Designing a minibinder for a HypC/HybG/HupF family chaperone

The target was a HypC/HybG/HupF family hydrogenase formation chaperone from a Chloroflexota bacterium, or possibly one domain of it.

Target sequence: MCRAEPREVLQLDDGRAQVLYDGEPRWVAANGMPALVPGDYVVVYAGEAIELMDRDEAEDILRFNAQLEQMLEEAST

Starting binder sequence: PRRRLSRAEVIALVRQILDEADERVRRVERRFERRRGRGGRARRSARLTIRLLFERARRILRRLADMFPEYREVIEAFL

All the structures and binding effects described here were computed, and none were measured.

The starting binder served as the first template, the design to modify and compare against. In L53->Q + A57->I, both replacements fell in its second helix, where L53 rested on target I61 and F64, and A57 grazed target F64 and L68. Predicted affinity decreased sharply, and the variant could not be placed reliably on the target. A polar amide may have suited this hydrophobic patch poorly, or isoleucine may have crowded it.

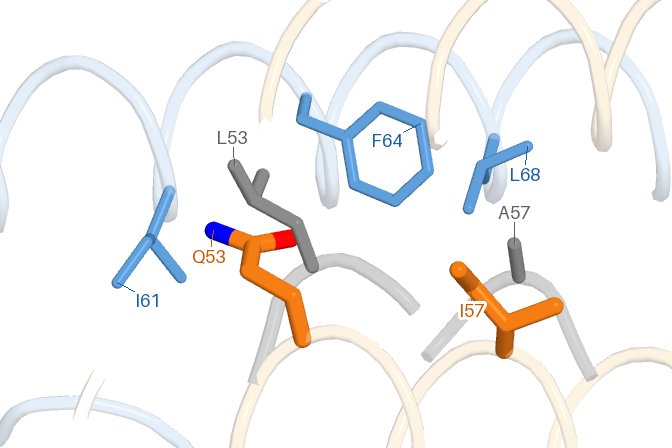
L53->Q + A57->I near target I61, F64 and L68, with old side chains in gray, new ones in orange and target residues in blue. Here and below, any dashes link polar atoms that lie close in one sampled model; the text counts only contacts that most of the models share.

R24->Y + L52->M changed both helices. Binder R24, in the first, lay against target F64 and hydrogen-bonded to Q67, while binder L52 touched target A4 and I61. The pair was predicted to boost binding and became the template. Tyrosine kept the arginine's contacts and added target D60 and R63, while methionine extended its reach to target E5, P6 and M53. Broader packing by the flat ring, the flexible methionine or both probably helped.

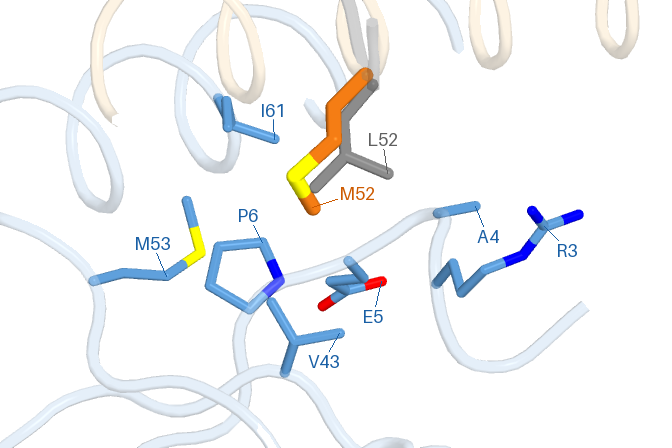
L52->M among target A4, E5, P6, M53 and I61.

Next came L53->H + I60->T in the second helix, where leucine covered target I61 and F64, and isoleucine covered target L68 and L72. Predicted affinity fell steeply, with no dependable model of the complex. Making both hydrophobic contacts more polar at once may have cost too much packing.

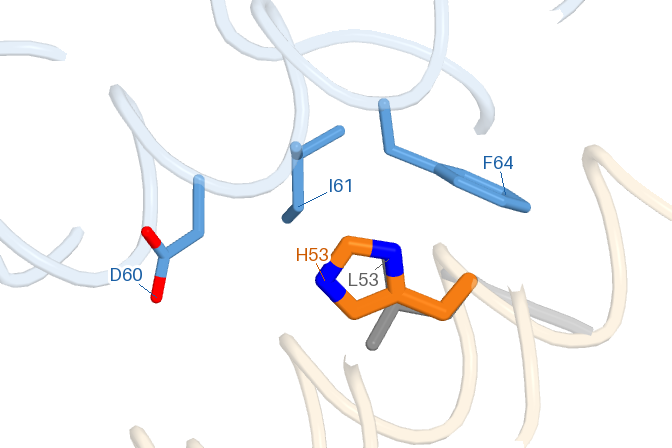
L53->H, overlaid on the template's pose, near target D60, I61 and F64.

R27->P replaced a first-helix arginine that sat near another positive charge, target R63. It was predicted to diminish binding. Proline made no lasting target contact, and binder R31 and R35 both lost their hold on target D56. Proline lacks the backbone hydrogen that a helix relies on, so it probably disturbed this stretch.

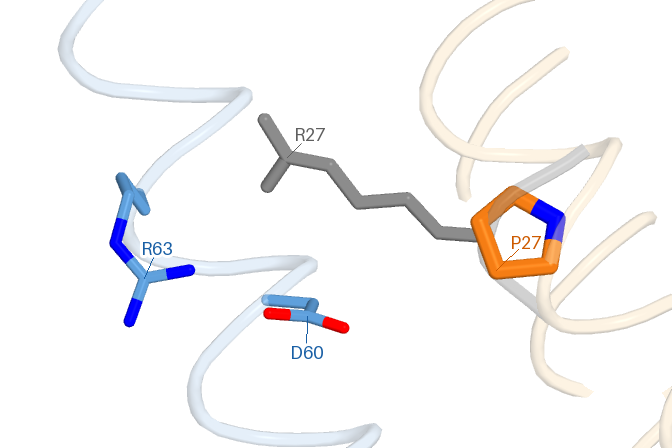
R27->P beside target D60 and R63.

R56->N shortened a second-helix residue that formed a salt bridge with target E5, touched F64 and hydrogen-bonded to N65. Predicted affinity increased, and the replacement was carried forward. Asparagine kept a hydrogen bond to target N65 and added one to the backbone of A4, while binder R59 gained a salt bridge to target E69. A compact, neutral side chain may fit better here, near the target's positive R3.

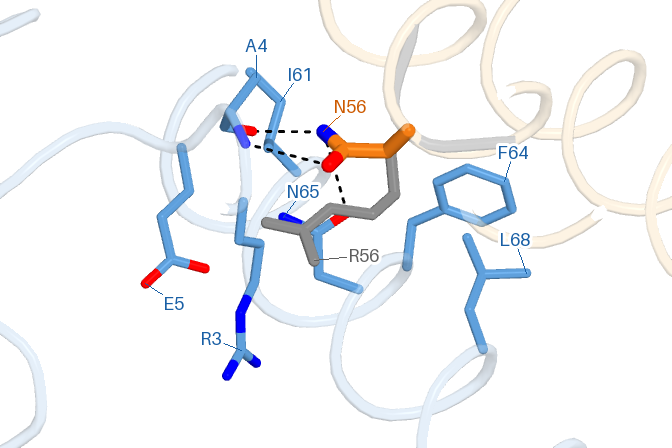
R56->N among target R3, A4, E5, F64 and N65.

Next door, E55->H replaced a glutamate that only brushed target A4. Predicted affinity held about level, and the template stayed. Histidine lay against target M1 and A4 and hydrogen-bonded to the backbone of C2, but these additions brought no evident benefit.

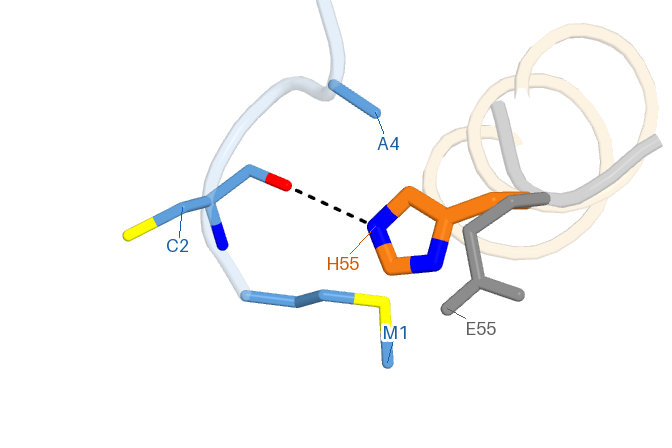
E55->H near target M1, C2 and A4.

F68->W enlarged a binder loop residue that skimmed target A75. Binding was predicted to stay much the same, so phenylalanine remained. Tryptophan settled against target A75 and S76, perhaps too near the edge of the interface to matter.

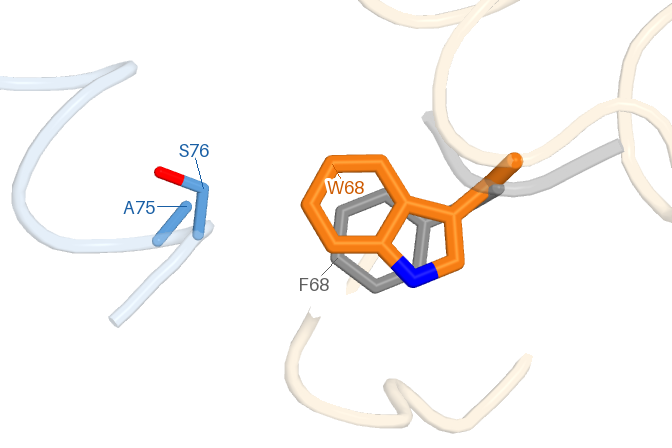
F68->W beside target A75 and S76.

R41->Q removed a charge from the second helix, where arginine had made faint contact with target L52. There was no appreciable change in predicted affinity, and the variant was set aside. Glutamine hydrogen-bonded to the backbone of target L52, possibly just taking the place of a bond to water.

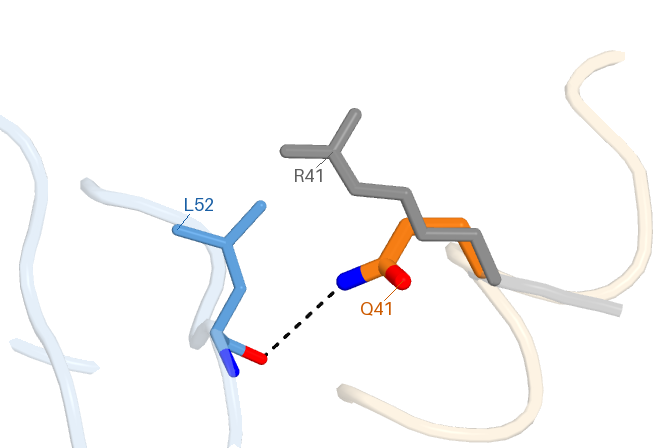
R41->Q next to target L52.

N56->S replaced the binder asparagine that hydrogen-bonded to target A4 and N65. Predicted binding was similar, and asparagine stayed in the template. Serine kept the bond to target N65 and touched F64, but gave up the bond to A4, and binder R59 lost its salt bridge. The earlier gain may therefore have owed more to exchanging arginine for a small polar residue than to those two extra interactions.

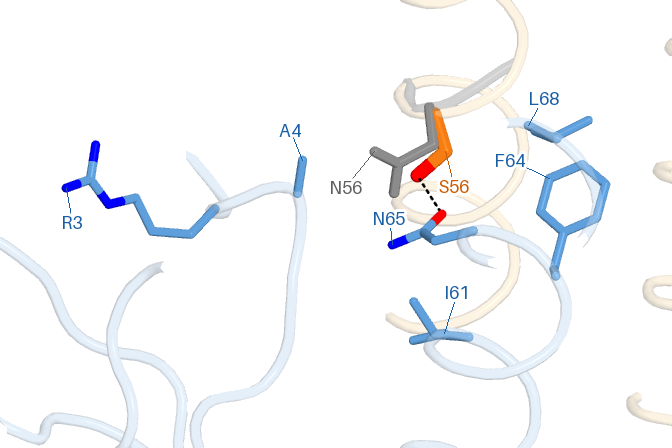
N56->S among target A4, F64 and N65.

In the binder's opening loop, R2->S replaced an arginine that scarcely reached target T77. Predicted affinity was essentially unchanged, as was the template. Serine made no persistent contact, suggesting that this position contributed little.

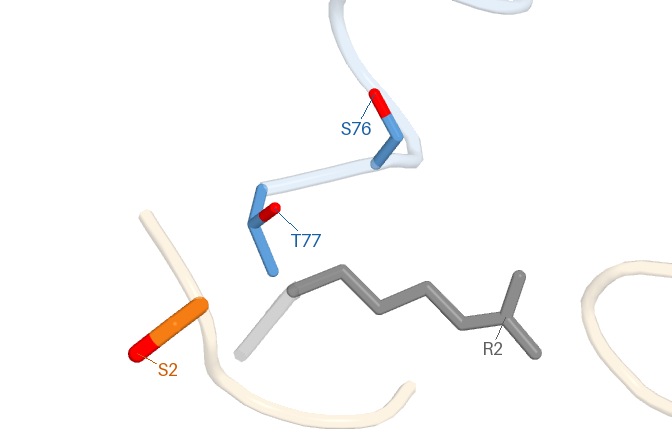
R2->S near target S76 and T77.

T49->N + E55->D altered the second helix, where threonine sat against target E57 and I61, and glutamate grazed target A4. The combination was predicted to diminish binding greatly. Asparagine touched target M53 and I61 and hydrogen-bonded to E57, while aspartate remained marginal. In the binder's other helix, R27 lost a salt bridge to target D60, and V28 lost contact with target E57. An amide in this partly hydrophobic spot may have shifted the helices, although neither replacement was tested alone.

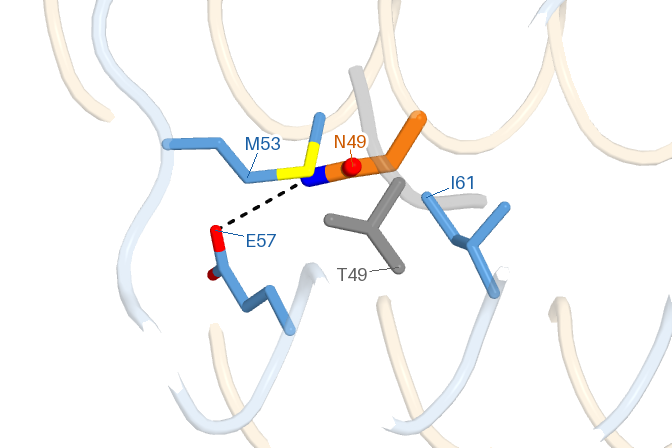
T49->N among target M53, E57 and I61.

At the end of the second helix, M67->I replaced a methionine lying on target A75 and S76. Predicted affinity hardly moved, and methionine was retained. Isoleucine touched target L72 and S76, apparently an even trade.

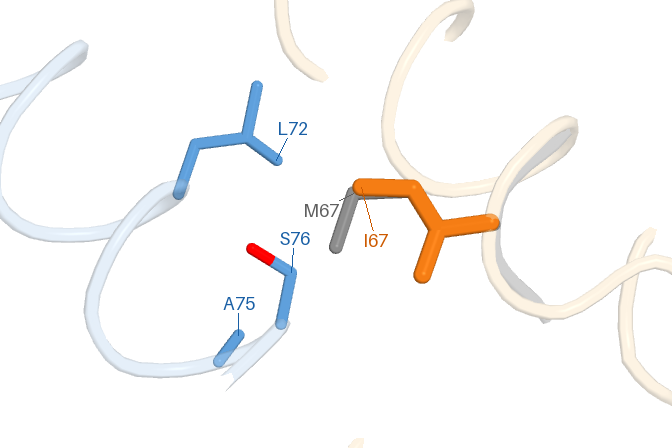
M67->I beside target L72, A75 and S76.

T49->A + R59->V made two second-helix residues smaller. Threonine had touched target E57 and I61, and arginine had paired with target E69 while pressing against the like-charged R3. This variant was predicted to boost binding and took over as the template. Alanine nestled against target M53 and E57, valine met target M1 and R3, and binder R35 gained a salt bridge to target E57. Less repulsion or a closer fit may have outweighed the salt bridges lost from binder R59 and R44, but the two replacements' effects could not be separated.

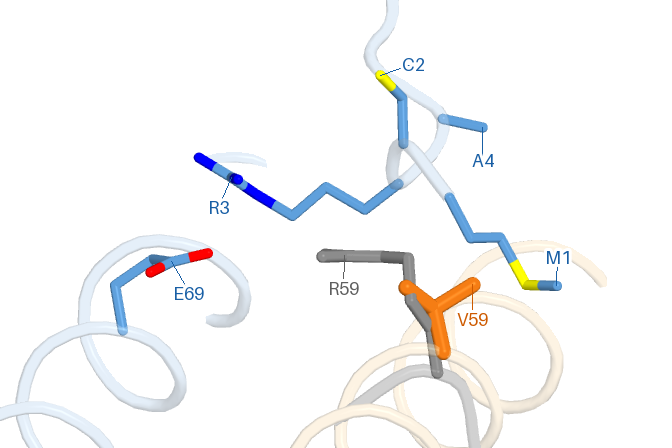
R59->V near target M1, R3 and E69.

A42->N + L53->Q put two amides in the second helix, where alanine had brushed target D54 and leucine had rested on target I61 and F64. A large decrease in predicted affinity followed, and no convincing bound arrangement emerged. Both variants containing Q53 had fared this way, casting suspicion on glutamine, though each carried another replacement.

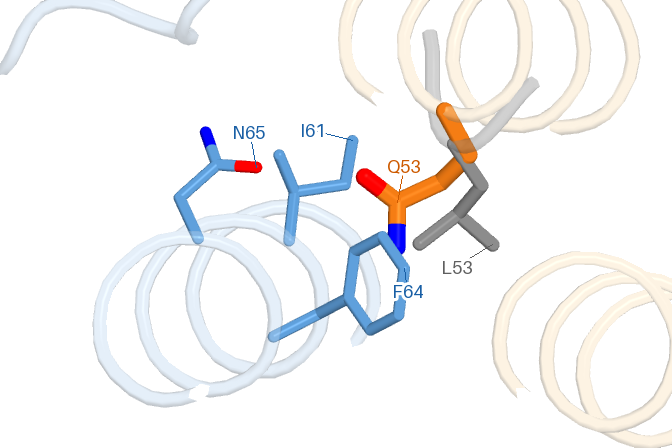
L53->Q near target I61, F64 and N65.

L53->H was then tried alone, replacing the same leucine on target I61 and F64. Predicted affinity stayed about the same, and leucine was kept. Histidine preserved both contacts and added target D60, so its ring could apparently stand in for leucine. This pointed to I60->T, or the combination, as the cause of the earlier steep loss, although the template had changed since then.

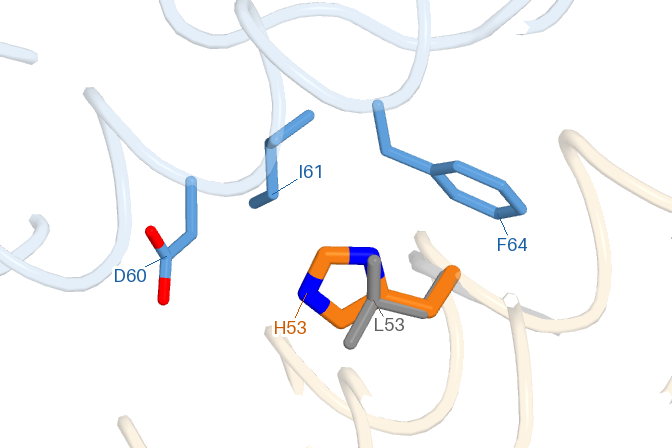
L53->H beside target D60, I61 and F64.

I50->V + F68->W combined a second-helix position that had no regular target contact with the loop position skimming target A75. The pair was predicted to leave binding much as it was and was not adopted. Valine also stayed off the target. Tryptophan again covered target A75 and S76 while binder M67 lost its contact with target A75, so one contact may simply have displaced another.

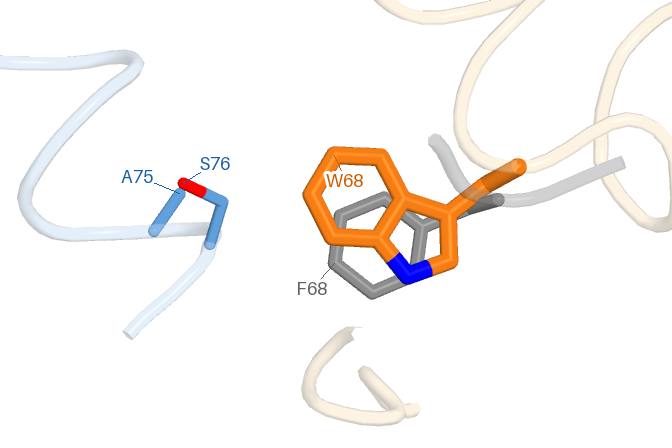
F68->W next to target A75 and S76.

The best design carried R24->Y + T49->A + L52->M + R56->N + R59->V. Its predicted affinity was far higher than the starting binder's, and its interface was modelled with confidence.

Final binder sequence: PRRRLSRAEVIALVRQILDEADEYVRRVERRFERRRGRGGRARRSARLAIRMLFENARVILRRLADMFPEYREVIEAFL

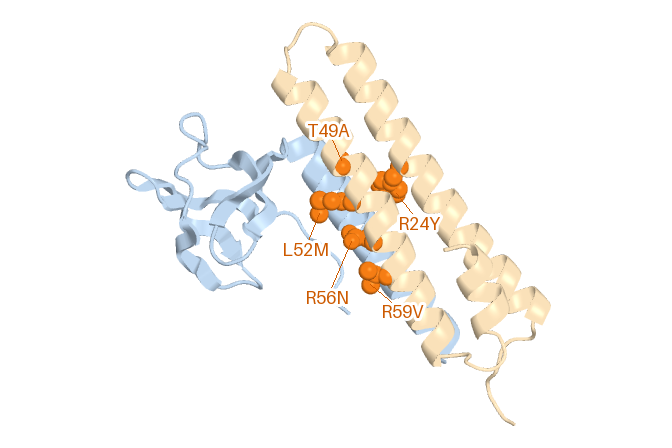
The whole final complex, with the target in pale blue, the binder in pale orange and side chains that differ from the start as orange spheres.

For this target, the predictions favored a binder that covered the hydrophobic stripe formed by target I61, F64, L68, M71 and L72, here using binder I17, A21, L53, I60 and L64. Beside it, binder R27, R31, R35 and R41 supplied positive partners for target D54, D56, E57 and D60. The clearest single preference was for a small, neutral hydrogen-bonding residue at binder position 56, facing target N65. Other gains came in pairs: aromatic Y24 with flexible, hydrophobic M52, and small A49 with uncharged V59.

The predictions disfavored proline at binder position 27 and, as parts of double replacements, glutamine at 53, threonine at 60 alongside histidine at 53, and asparagine at 49 alongside aspartate at 55. Extra contacts at peripheral binder positions 41, 55 and 68 brought no clear predicted benefit.